Mutating a minibinder against bacteriohemerythrin

The target was bacteriohemerythrin from Prolixibacteraceae.

Target sequence: MKDLNWKNQYSVGVFEIDAEHRIFLKTIKKIYHAFESEMDDEIIRLLLEELYKYADFHFTSEENVMLMNDYPDYKSHKKQHDELIQTLANTINFLDVKKINKEQLINFLVHWFKEHTASIDLKLGTYLKESKASHLLENY

Starting binder sequence: MEELFKRIEELLDEIEELSKELGEEEVYFIYRNNYKGLRQKAKDDEEEVKNFLKYLEFVVERQKEEIAQ

All structures and binding outcomes here are computed predictions, with no affinity measurements behind them.

Next to the starting design, the E26P/F52Y candidate was predicted to bind better. Binder position 26, in helix 2, made no lasting target contact as either residue, while Y52 in helix 3 lay against target N90 as the phenylalanine had. Binder I30 gained contact with target L105, perhaps because proline adjusted the helix. This candidate became the template, the design on which further mutations were made.

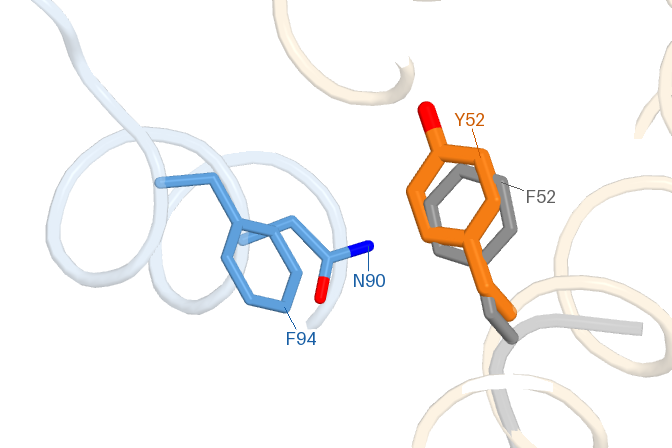
F52Y near target N90 and F94, with the old side chain gray, the new one orange and target residues blue. The close-ups each come from a single predicted structure, whose polar contacts are dashed; the text counts only contacts that most of the models share.

N33Q/Y55F was predicted to outperform the template and replaced it. The longer Q33 traded a hydrogen bond to target Q104 for packing against the loop residues I100 and N101 and a hydrogen bond to the N101 backbone. F55 lost the tyrosine's hydrogen bond to target T87, but kept its packing on Q86 and T87 and added E83. Binder V27 lost contact with target N107. Either mutation could have supplied the gain.

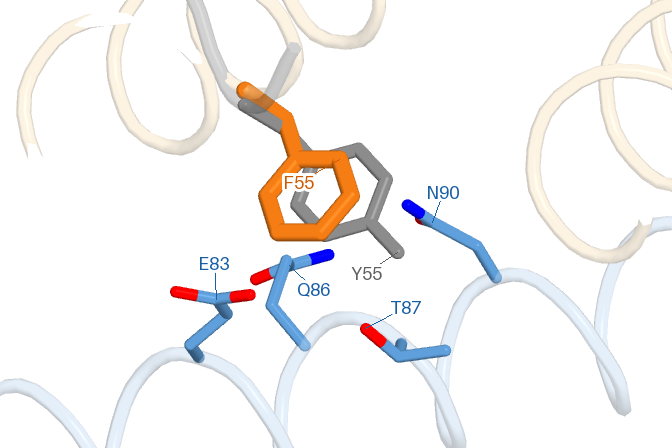
Y55F beside target E83, Q86, T87 and N90.

Predicted binding by V27E/Y31W trailed far behind the template's. Binder V27 had rested on target F108 and H111, and binder Y31 had hydrogen-bonded to E83. The candidate could not be placed reliably on the target, so the effects of the added charge and the larger ring remained unclear.

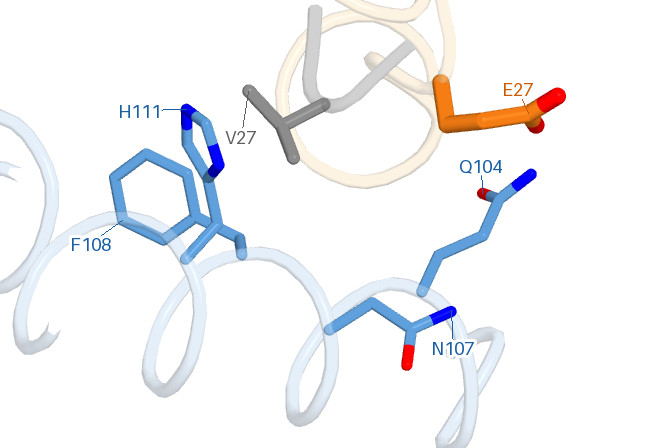
V27E overlaid on the template's pose, near target Q104, N107, F108 and H111.

With Y31L/K41F, the modelled binder bound far worse and had no dependable pose. Leucine could not make Y31's hydrogen bond to target E83. Binder K41, although near the like-charged target R45, had lain against F94 and hydrogen-bonded to the L95 backbone. Losing these polar links may have outweighed any relief from repulsion.

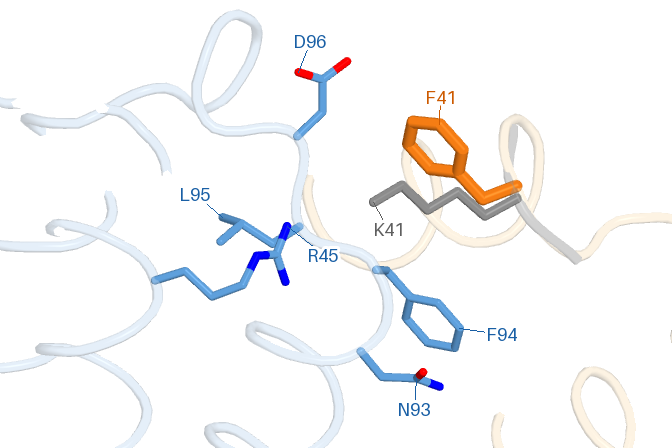
K41F overlaid on the template's pose, near target R45 and N93 through D96.

For I30M/F55Y, the predicted effect was strongly unfavorable, and the binding geometry was unresolved. Binder I30 had sat against target T87 and F108, and F55 against E83, Q86 and T87. Tyrosine had been accommodated at 55 before, which casts some suspicion on the flexible methionine without isolating it.

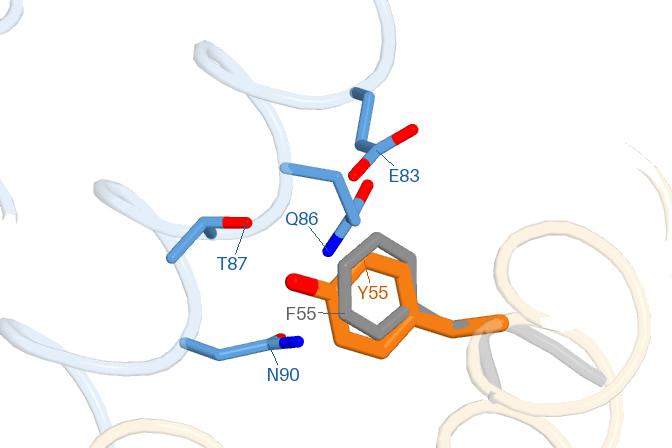
F55Y overlaid on the template's pose, beside target E83, Q86, T87 and N90.

Compared with the template, N34Y/L38N was expected to bind far worse. Binder N34 had fitted against target N90 and T91, hydrogen-bonding to T91, while L38 covered F94. No reliable complex emerged, but tyrosine may have crowded the polar site, and asparagine is a poor substitute for leucine's hydrophobic surface.

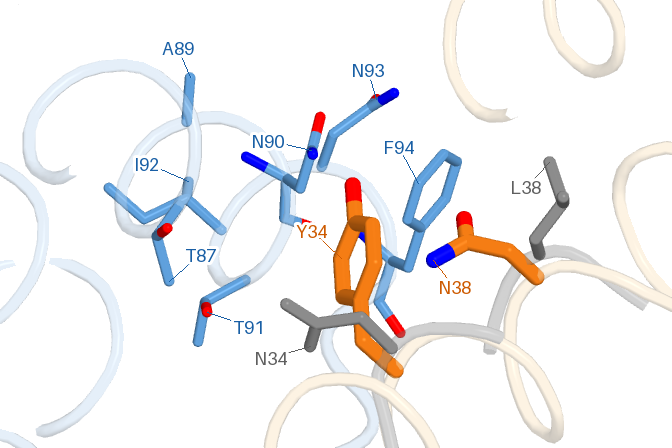
N34Y and L38N overlaid on the template's pose, near target T87 and A89 through F94.

Q33H/Y52K underperformed the template by a wide margin in the prediction, with its placement uncertain. Histidine may have lacked the reach and flexibility that let Q33 meet the target N101 backbone. Lysine removed the binder ring that had lain against target N90.

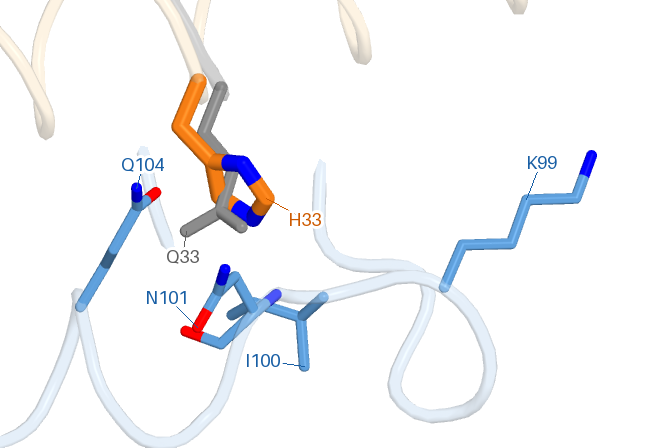
Q33H overlaid on the template's pose, near target K99, I100, N101 and Q104.

Computed binding by Q33N/K41F fell far short of the template's. The shorter N33 only grazed target I100 and lost the hydrogen bond to N101. Binder F41 lay against target F94 and D96 but could not bond to the L95 backbone. The new packing apparently did not repay the lost loop contacts.

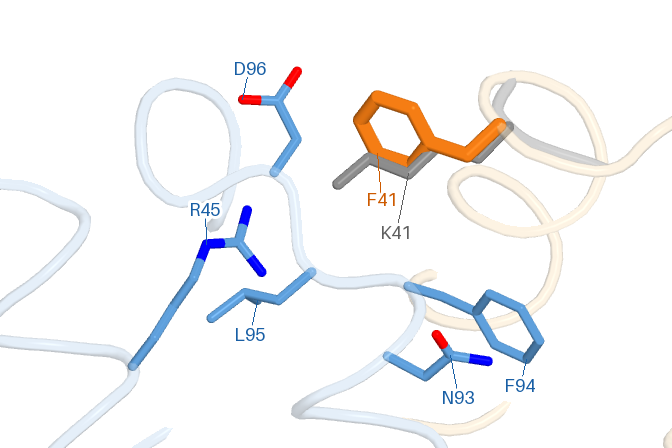
K41F near target R45 and N93 through D96.

The L38I/F55W/E65Y candidate came out as a far worse predicted binder, with no trustworthy pose. It altered the binder side chain on target F94, enlarged the ring against E83, Q86 and T87, and removed E65's salt bridge to target K79. Crowding or the lost charge pair could have been responsible.

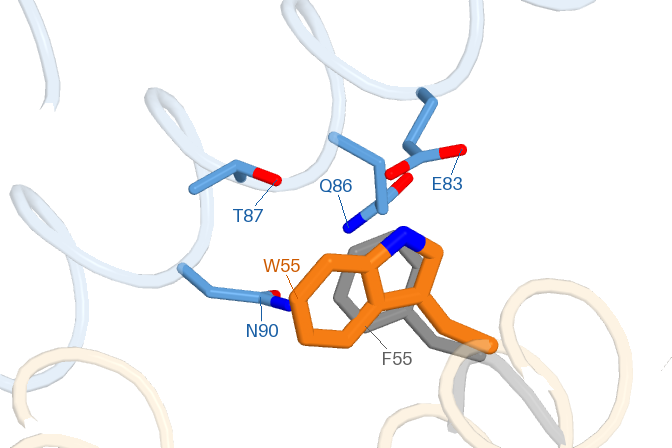
F55W overlaid on the template's pose, beside target E83, Q86, T87 and N90.

The predicted effect of V27E/Q40E/N51K was favorable. Binder E27 kept the valine's contact with target F108 and hydrogen-bonded to H111. Binder P26 now met both rings, and the G23 backbone also bonded to H111, although I30 left target T87. Where Q40 had only brushed target D96 and K99, E40 formed a salt bridge with K99 despite the nearby negative D96. Position 51 had no lasting contact before or after. The new polar links plausibly helped, and all three mutations entered the template.

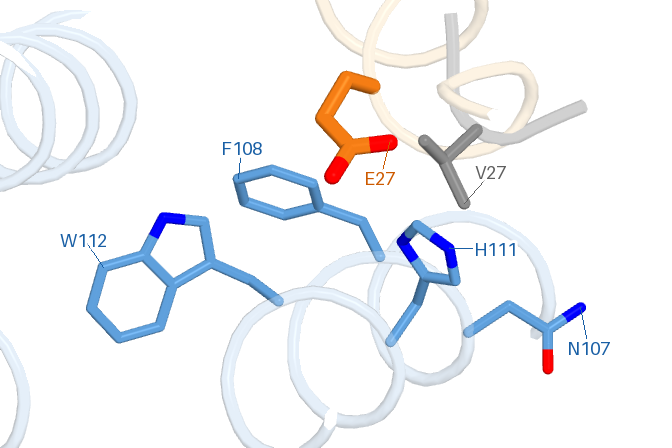
V27E near target N107, F108, H111 and W112.

Next to that template, F29A/Y31W was predicted to bind better and was carried forward. The small A29 still touched target Q104, which binder I30 now reached too. W31 exchanged the tyrosine's hydrogen bond to target E83 for packing on E83 and T87 and a hydrogen bond to T87. E27 and W31 had fared badly together earlier, so their value seemed to depend on the surrounding residues, possibly including room freed by A29.

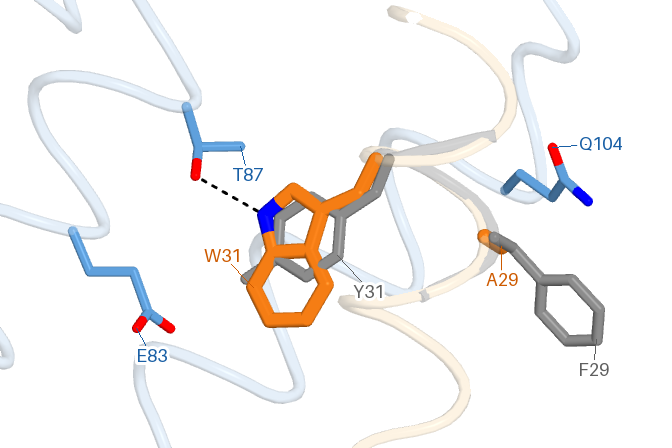
Y31W and F29A near target E83, T87 and Q104.

E48K/R62Q was computed to perform far below the template, and its pose was unreliable. In binder helix 3, E48 had hydrogen-bonded to target N93, and R62 had formed a salt bridge with E83. Lysine cannot accept a hydrogen bond as glutamate does, and neutral glutamine cannot make a salt bridge.

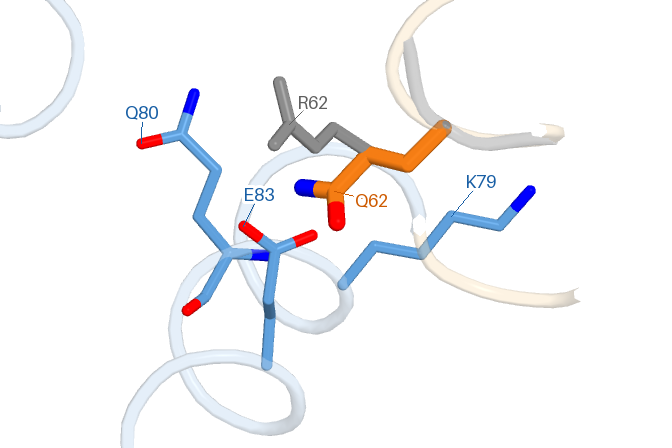
R62Q overlaid on the template's pose, near target K79, Q80 and E83.

Predicted binding by I30V/E48R also lagged far behind, without a settled pose. The shorter valine may have underfilled the binder's contact with target Q104, L105 and F108. Arginine again reversed the charge of the residue facing target N93, though neither reversal was tested alone.

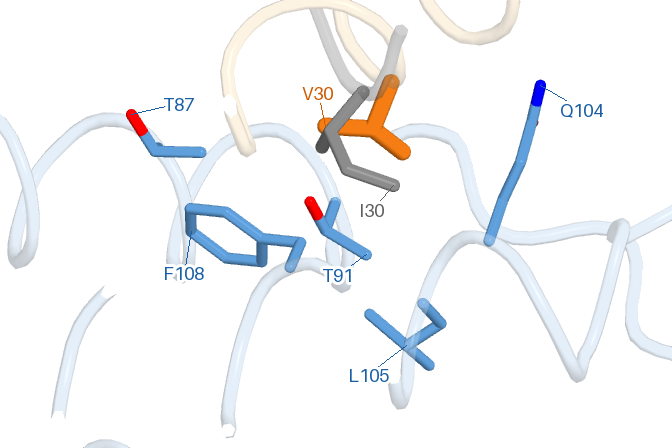
I30V overlaid on the template's pose, near target T87, T91, Q104, L105 and F108.

With L38W/A42S, the binder was expected to bind far worse and could not be docked with confidence. L38 had rested on target F94, which A42, in a binder loop, only skimmed. Tryptophan may have been too large for this spot, although the serine could also have contributed.

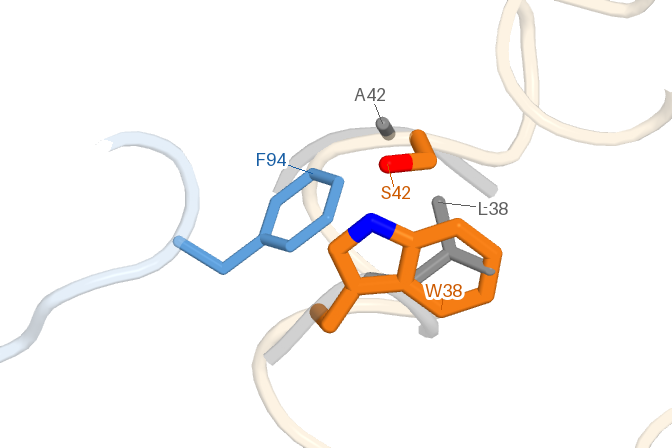
L38W and A42S overlaid on the template's pose, beside target F94.

For E40Q/E66D, the predicted effect was about neutral, and the template stayed. Binder Q40 gave up the salt bridge to target K99 but also escaped the like charge of D96, changes that may have cancelled. The shorter D66 lost the hydrogen bond to target Q80. Neither link appeared essential.

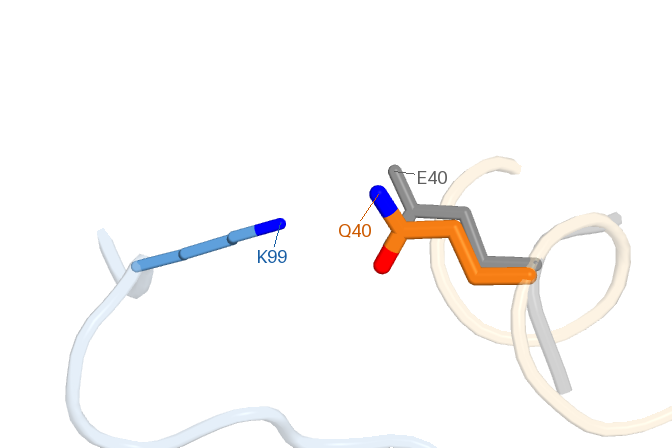
E40Q beside target K99.

Relative to the template, K41F/F55Y was predicted to bind far worse, with no reliable placement. It removed the lysine that bonded to the target L95 backbone and restored a hydroxyl to the binder ring facing E83, Q86 and T87. K41F had now fared badly with every partner mutation, suggesting that the lysine mattered.

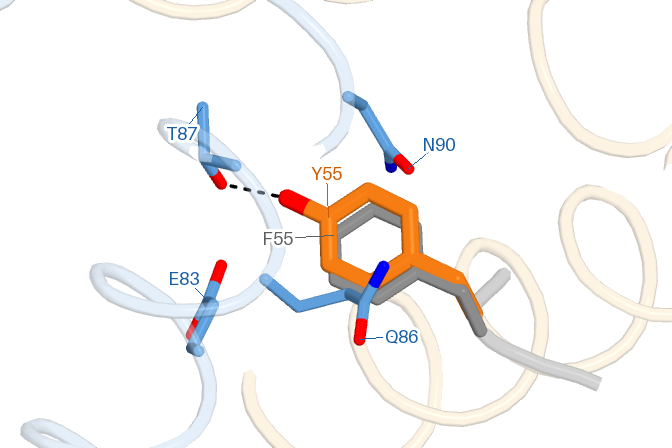
F55Y beside target E83, Q86, T87 and N90.

R62Y/E65Q greatly underperformed the template in the model, leaving the pose in doubt. Binder R62 had paired with target E83, and E65 with K79. Both replacements were neutral, so losing this complementary charge pattern was a likely cause.

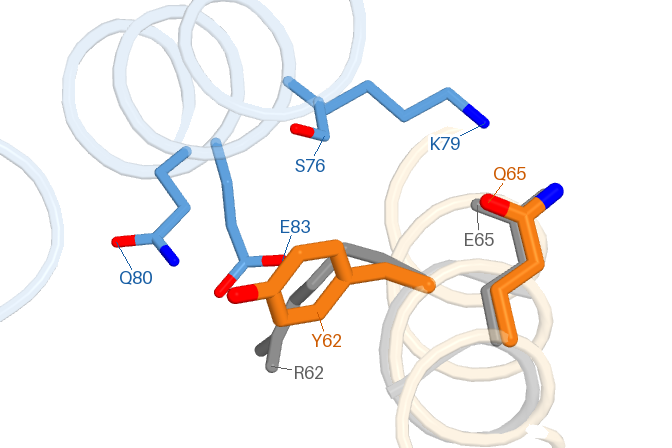
R62Y and E65Q overlaid on the template's pose, near target S76, K79, Q80 and E83.

Predicted binding by E27M/L38V resembled that of the template, which was retained. Binder M27 lost the hydrogen bond to target H111 but lay against F108, H111 and W112, while P26 lost contact with F108. V38 still covered target F94. Hydrophobic packing at 27 may have stood in for the polar bond.

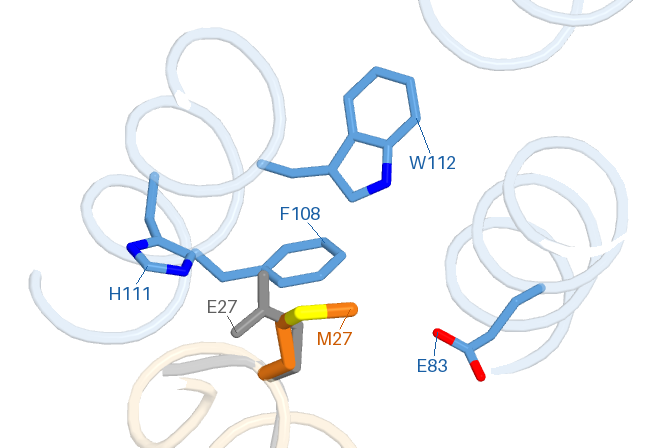
E27M near target E83, F108, H111 and W112.

The best design overall carried E26P/V27E/F29A/Y31W/N33Q/Q40E/N51K/F52Y/Y55F. It was predicted to bind far better than the starting design, with a confidently modelled interface.

Final binder sequence: MEELFKRIEELLDEIEELSKELGEEPEYAIWRQNYKGLREKAKDDEEEVKKYLKFLEFVVERQKEEIAQ

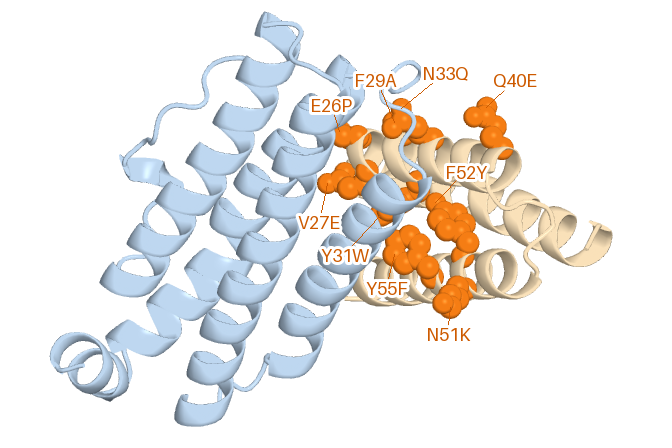
The final complex, with the target pale blue, the binder pale orange and side chains changed from the start as orange spheres.

Against this target, the predictions favor a binder whose helix 2 covers Q104, L105, F108 and H111, using proline at 26, glutamate or methionine at 27, alanine at 29 and isoleucine at 30. They favor tryptophan at 31 against target E83 and T87, asparagine at 34 for T91, and a modest aliphatic residue at 38 for F94. Glutamine at 33 and lysine at 41 supply hydrogen bonds to the target's loop backbone.

On binder helix 3, the predictions favor glutamate at 48 for target N93, aromatic rings at 52 and 55 along Q86, T87 and N90, and R62 and E65 opposite target E83 and K79. Binder positions 40 and 66 appear more forgiving. The changes to avoid are phenylalanine at 41, positive charge at 48, bulky rings at 34 or 38, and loss of the charges at 62 and 65. Each of these preferences remains an inference, because every mutation was tested alongside others.